# Antibody Fv variants against a Bacillus XRE family regulator

The target was an XRE family transcriptional regulator from Bacillus, possibly a single domain of it. Its site spanned helices and adjoining loops, mixing charged and hydrophobic side chains.

Target sequence: MKNNVVAKLVGRKLREIRDKRNYSQRQLAEKLGVSDSYLSKVEKGQPVSLKLLERIADILNVHISYFFIEDDELNEFSDAQKELLFEPDLSLDKIKEKFQFIKYQDKEVTDDELRVMLNVLEVYRNSKNEGRTN

Starting Fv: VH: QVQLVQSGAEVKKPGASVKVSCKASGYTFTKFIMHWVRQAPGQGLEWMGYINPERGKTKYNEKFKGKATMTSDTSASTAYMELSSLRSDDTAVYYCARDNLPSLAFDYWGQGTTVTVSS VL: DIVMTQSPSTLSASVGDRVTITCKASQSIYGYLAWYQQKPGKAPKLLISDASSLQSGVPSRFSGSGSGTEFTLTISSLQPDDFATYFCQQLYAYPDTFGQGTKLEIK

Predicted starting complex, target first:
Amino acid sequence: MKNNVVAKLVGRKLREIRDKRNYSQRQLAEKLGVSDSYLSKVEKGQPVSLKLLERIADILNVHISYFFIEDDELNEFSDAQKELLFEPDLSLDKIKEKFQFIKYQDKEVTDDELRVMLNVLEVYRNSKNEGRTN
Amino acid sequence: QVQLVQSGAEVKKPGASVKVSCKASGYTFTKFIMHWVRQAPGQGLEWMGYINPERGKTKYNEKFKGKATMTSDTSASTAYMELSSLRSDDTAVYYCARDNLPSLAFDYWGQGTTVTVSS
Amino acid sequence: DIVMTQSPSTLSASVGDRVTITCKASQSIYGYLAWYQQKPGKAPKLLISDASSLQSGVPSRFSGSGSGTEFTLTISSLQPDDFATYFCQQLYAYPDTFGQGTKLEIK
């Protein structure tokens, strides 16, 4: 895989979530337990290991696939769909708790339908983890 | 000064369970992941999994799913690992170890807890 | 799983010798490797992270090098305190995996 392209995407996505959560670069570095200088390099495209990226995803409470999905791949997704796409805990109980009322075409989604949808989501997420950064 | 102190040695019969503790001091317990590593007699090191004490999230080496259960008590700054349905080949020294960012290397280790499973 | 293979399994050496231990990964782990020292009855001790970064308090006679699939730990002038077993660990991906160990013995 081309490390430079993927590493730059990871850096952009890290900066994106930092901005969304209203962290300065220093504040995010402190939350991650790394130096400001290290975080700056990562945001500019310095590669990170898959293991470190999993830790970062856990600290930020997002699914690791967040770092591998281009913004233009998300243009057709609503904000609620993006939240579900990146939810780190896909258990049926957690999803129902967090997304109290799920509808599709103005009808409530059954438990069986939701299980099918979550399986499809897992396949999609796994396809985006292919070619992870170093 | 960072320190990890583990519970004492255990002797168990096959089929029993054991719970090993790892008490942390000298750092903010919830800011670091705690790993568990096994070393069978005369053997190398084998990673078993981790717990992130901040939210209780765990990750297991597939080999130990169903065998090991990792928990923590943040108010006591203590991580736990329970081994169930013990067999003689579970005889080993069990270590807790803290990692650190960004390297993820295990910078501090507990002294180890010897678990012996014999009939 | 990424397999880490160490060589030699046992190394006999004298105080003052320069020794080299090799660790080989089954795929590229870039520079994401740590080295540990373990004495009998004791927990492992971190020596080196990121292939070459010496941990605070570790004597400068220890050094690490390598990238990709092949890594070395070097002790430039062996001291009595250095007789131990040494392990590498890949830090690139889960599950964590260690080399099988290299026992460094007094000659």

Numbering is sequential along each chain. All structures and changes in binding were predicted, not measured. Each variant was built from, and compared with, the best design so far, called the reference.

## The heavy-chain loops and their light-chain neighbours

As long as heavy-chain P102W was included, the binder was predicted to underperform the reference. Pro102 had rested against target Tyr38, and the variant could not be placed reliably. Tryptophan may have been too bulky, or the loop may have needed proline's rigidity.

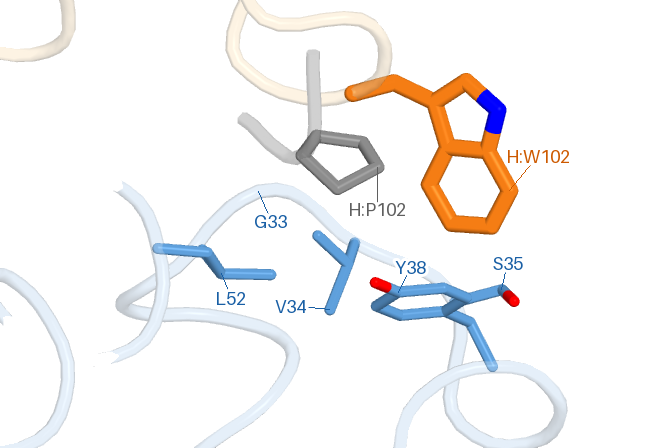
Heavy-chain P102W near target Val34 and Tyr38, with the old side chain gray, the new one orange and target residues blue. Each close-up shows one of several predicted models, with close polar atoms joined by dashes; the text follows the consensus of the predictions, so the two can differ.

With heavy-chain R55N + light-chain Y30S, predicted recognition continued essentially unaltered. Heavy-chain Arg55 had formed a salt bridge with target Asp58, hydrogen-bonded to its backbone and touched target Asn61. Asparagine kept none of this, and neither residue at light-chain position 30 held a steady contact. The arginine's interactions seemed dispensable, but the reference was retained.

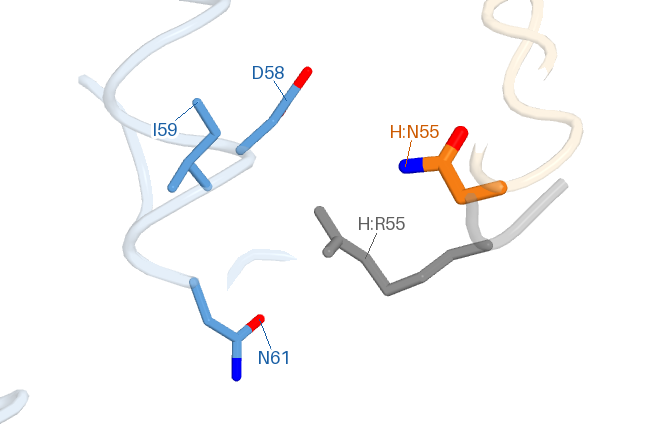
Heavy-chain R55N near target Asp58 and Asn61.

What heavy-chain L101F + light-chain Y30S produced was weaker predicted binding. Heavy-chain Leu101 had nestled among target Val34, Leu52 and Arg55, and no dependable arrangement emerged for the variant. A rigid ring may have fitted there poorly, although that edit was not tested alone.

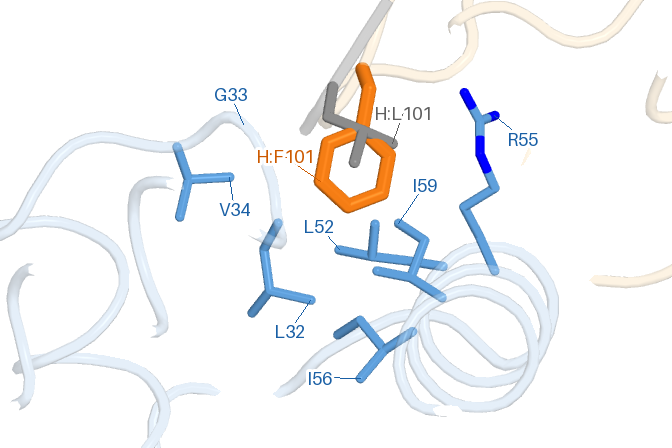
Heavy-chain L101F among target Val34, Leu52 and Arg55.

Once light-chain A93M + D96N was introduced, the modelled binder held the target more loosely. Ala93 had only grazed target Lys51, whereas Asp96 had formed a salt bridge with it. The new contacts were uncertain, and either the lost charge or methionine's bulk could have been responsible.

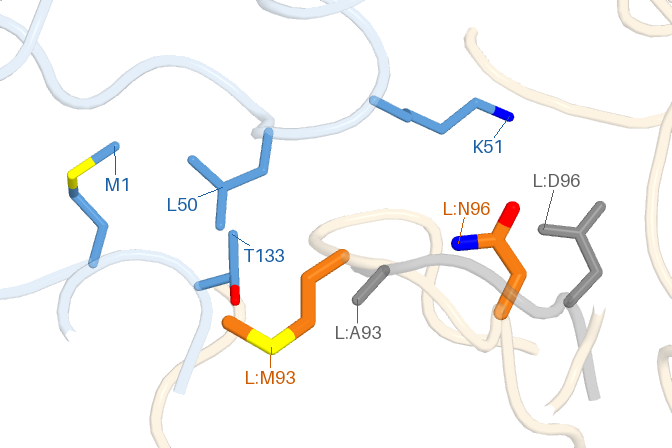
Light-chain A93M + D96N near target Leu50 and Lys51.

Heavy-chain R55Y registered a fall in computed affinity. Arginine's contacts with target Asp58 and Asn61 gave way to a poorly defined complex. Because asparagine had been tolerated here, the aromatic ring was a likelier cause than the missing salt bridge.

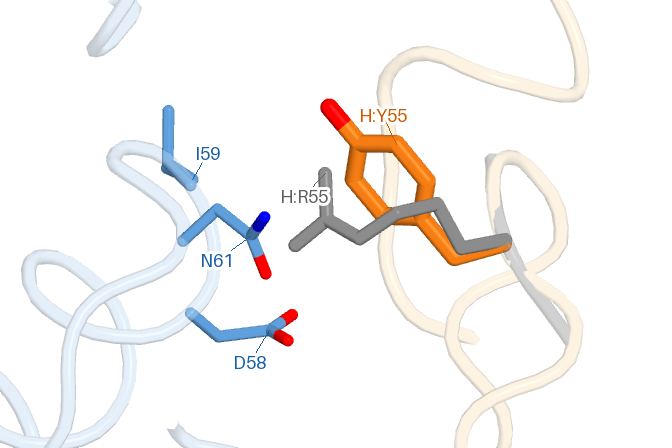
Heavy-chain R55Y, overlaid on the earlier design's pose, near target Asp58 and Asn61.

## The light-chain loops

The light-chain Y32Q variant looked like neither a better nor a worse binder in the predictions, and was set aside. Tyr32 had packed against target Ser49, which glutamine merely brushed. The binder shifted, separating heavy-chain Leu104 from target Arg55, while a new hydrogen bond from the light-chain Leu91 backbone to target Lys51 perhaps compensated.

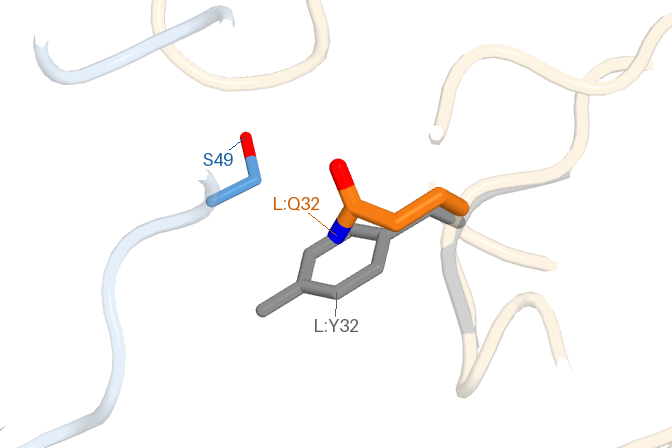
Light-chain Y32Q beside target Ser49, with the old binder overlaid on the new pose.

As long as it carried light-chain Y92N + D96Q, the binder was expected to trail the reference. Tyr92 had lain against target Ser49 and Asp96 had paired with target Lys51, but neither replacement could be located with confidence. Both variants that neutralized Asp96 had now fared worse, suggesting that its charge mattered, though neither isolated it.

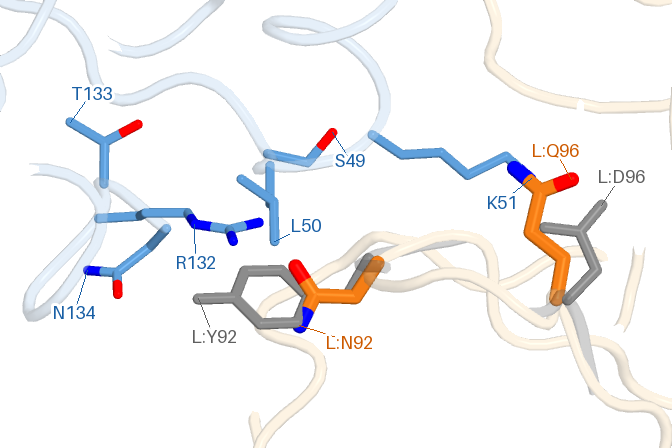
Light-chain Y92N + D96Q, overlaid on the earlier design's pose, near target Ser49 and Lys51.

When light-chain Y30D was made, predicted recognition improved greatly, and this variant became the reference. Tyr30 had lacked a steady partner, and aspartate made only glancing contact with target Met1. The contacts did not explain so large a gain.

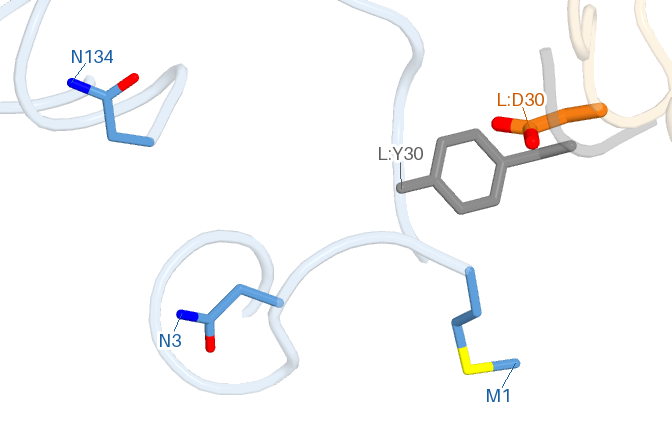
Light-chain Y30D near target Met1, Asn3 and Asn134.

## The loops around target Lys51 and Arg55

What heavy-chain L101P produced was tighter predicted binding, and the edit was carried forward. Leucine had packed against target Leu52 and Arg55, whereas proline lightly touched target Leu32, Gly33, Val34 and Arg55.

The binder also moved. Heavy-chain Glu54 gained a salt bridge with target Lys31, although heavy-chain Arg55 brought a like charge near that lysine. Target Asp58 lost its bonds to heavy-chain Asn52 and Arg55 and met heavy-chain Lys57 instead. Proline restricts the backbone, so the benefit may have come from reshaping CDR-H3 and reseating the neighbouring loop.

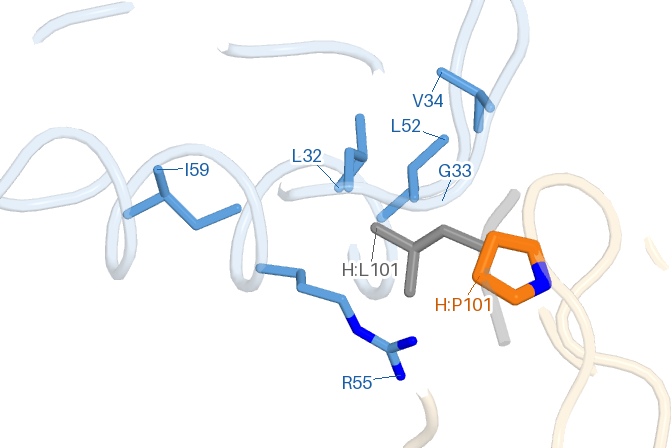
Heavy-chain L101P near target Leu32, Val34 and Arg55.

Once light-chain D96R was in place, the binder was predicted to bind far more loosely. Aspartate's salt bridge to target Lys51 was no longer possible, and no trustworthy complex emerged. This single edit supported a need for negative charge here, since arginine would probably repel and crowd the lysine.

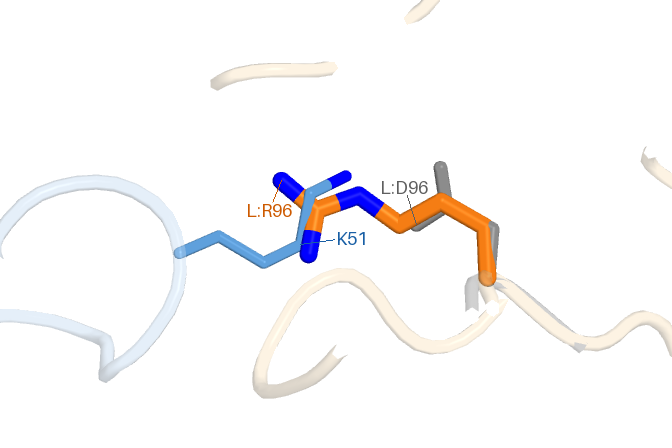
Light-chain D96R, overlaid on the earlier design's pose, beside target Lys51.

Heavy-chain I33Y + light-chain Y92E registered a rise in computed affinity and became the reference. Heavy-chain Tyr33 lay against target Arg55, as isoleucine had. Light-chain Glu92 gave up tyrosine's contact with target Ser49 but kept the packing against target Leu50 and the backbone hydrogen bonds with target Leu50 and Lys51. It added a salt bridge to target Lys2 and a hydrogen bond to the Leu50 backbone.

Heavy-chain Arg55 also no longer sat close to target Lys31. Better charge matching plausibly helped, but neither edit could be credited alone.

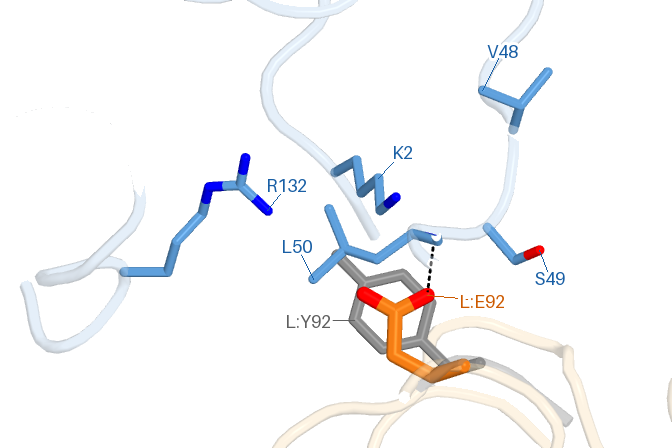
Light-chain Y92E near target Lys2, Ser49 and Leu50.

The light-chain Y32F + D96W variant looked like a far worse binder in the predictions. Tyr32 had packed against target Val48 and Ser49 and hydrogen-bonded to the backbone of target Pro47 and Val48. Phenylalanine lacked the hydroxyl for such bonds, and tryptophan could not replace Asp96's salt bridge with target Lys51. The new geometry was unresolved, and either loss could have contributed.

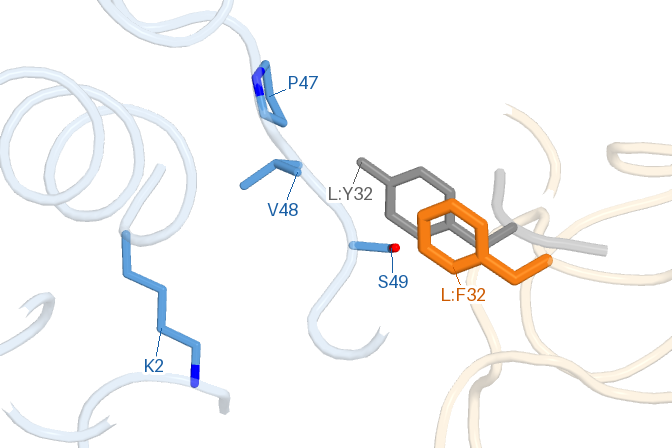
Light-chain Y32F near target Pro47, Val48 and Ser49.

## Charged positions in both chains

As long as heavy-chain K57N + D99Q was included, the binder was predicted to fall far short of the reference. Lys57 had formed a salt bridge with target Asp58, and Asp99 with target Arg55. The variant had no well-defined placement. Neutral amides could not preserve either ion pair, which probably accounted for the decline, though their separate shares were unknown.

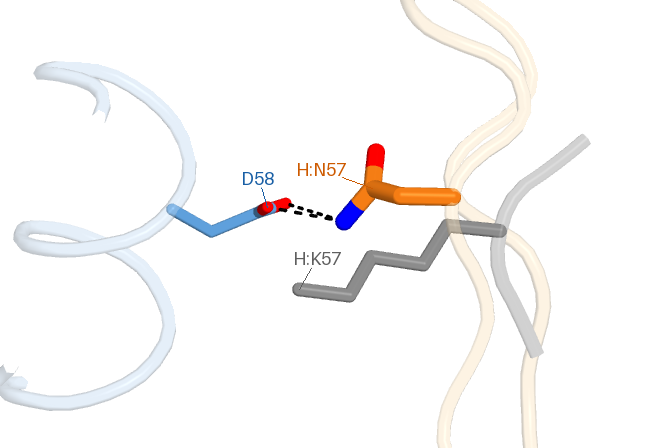
Heavy-chain K57N beside target Asp58.

When light-chain D30I was made, predicted recognition remained about the same, and aspartate was kept. Asp30 had skimmed target Met1 and Lys2, while isoleucine just reached target Arg132. Negative charge therefore seemed unnecessary here, and the earlier gain at this position remained unexplained.

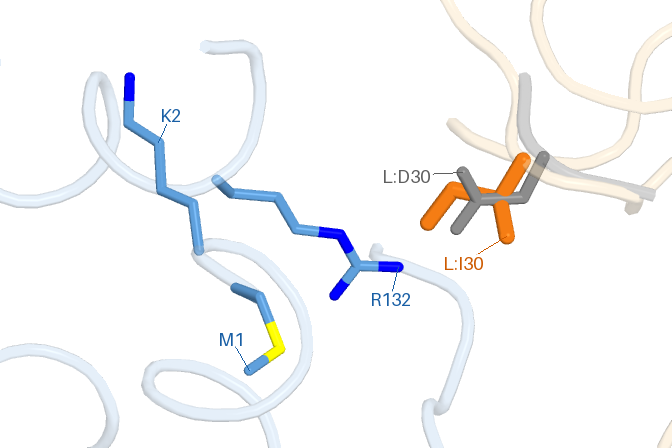
Light-chain D30I near target Met1, Lys2 and Arg132.

What heavy-chain E54D + light-chain D96E produced was weaker predicted binding. The acids kept their salt bridges, to target Lys31 and Lys51 respectively. Target Lys51 even gained packing from light-chain Glu96 and a hydrogen bond from the light-chain Leu91 backbone, while heavy-chain Arg55 settled against target Asp58.

However, heavy-chain Lys59 lost its salt bridge with target Glu54, and light-chain Tyr32 lost its hydrogen bonds to target Pro47 and Val48. Changing the acids' lengths may have preserved local pairing at the expense of contacts elsewhere.

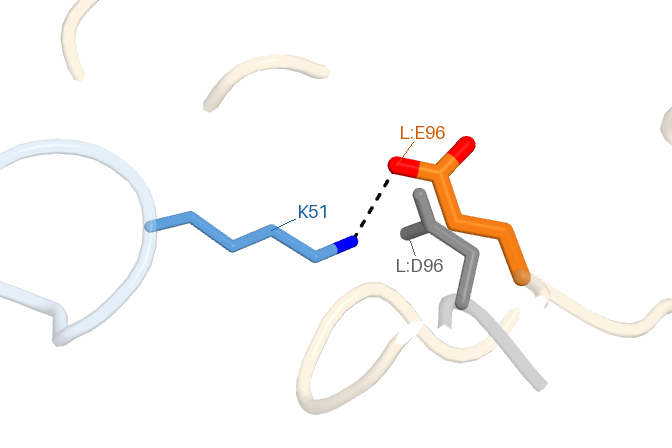
Light-chain D96E beside target Lys51.

## The whole interface

The best design combined heavy-chain I33Y + L101P with light-chain Y30D + Y92E. It was predicted to bind far better than the start, and its interface was modelled with moderate confidence.

Final Fv: VH: QVQLVQSGAEVKKPGASVKVSCKASGYTFTKFYMHWVRQAPGQGLEWMGYINPERGKTKYNEKFKGKATMTSDTSASTAYMELSSLRSDDTAVYYCARDNPPSLAFDYWGQGTTVTVSS VL: DIVMTQSPSTLSASVGDRVTITCKASQSIDGYLAWYQQKPGKAPKLLISDASSLQSGVPSRFSGSGSGTEFTLTISSLQPDDFATYFCQQLEAYPDTFGQGTKLEIK

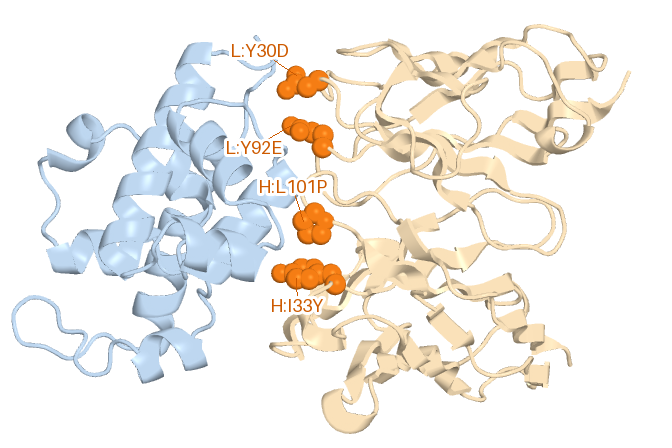
The final complex, with the target pale blue, the binder pale orange and side chains that differ from the start as orange spheres.

The predictions favored a binder that matched the target's charges. The clearest case was an aspartate at light-chain position 96, facing target Lys51. Support for other pairs came from combined edits or shifts in pose: light-chain Glu92 with target Lys2, and heavy-chain Asp99, Lys57, Glu54 and Lys59 with target Arg55, Asp58, Lys31 and Glu54, respectively.

They also favored compact prolines at heavy-chain positions 101 and 102, against target Leu32, Val34 and Tyr38, with heavy-chain Tyr33 and Leu104 supplying further packing. Light-chain position 30 accepted aspartate or isoleucine. They disfavored aromatic residues at heavy-chain positions 55, 101 and 102, joint removal of the heavy-chain Lys57 and Asp99 charges, and every variant that neutralized, reversed or lengthened light-chain Asp96.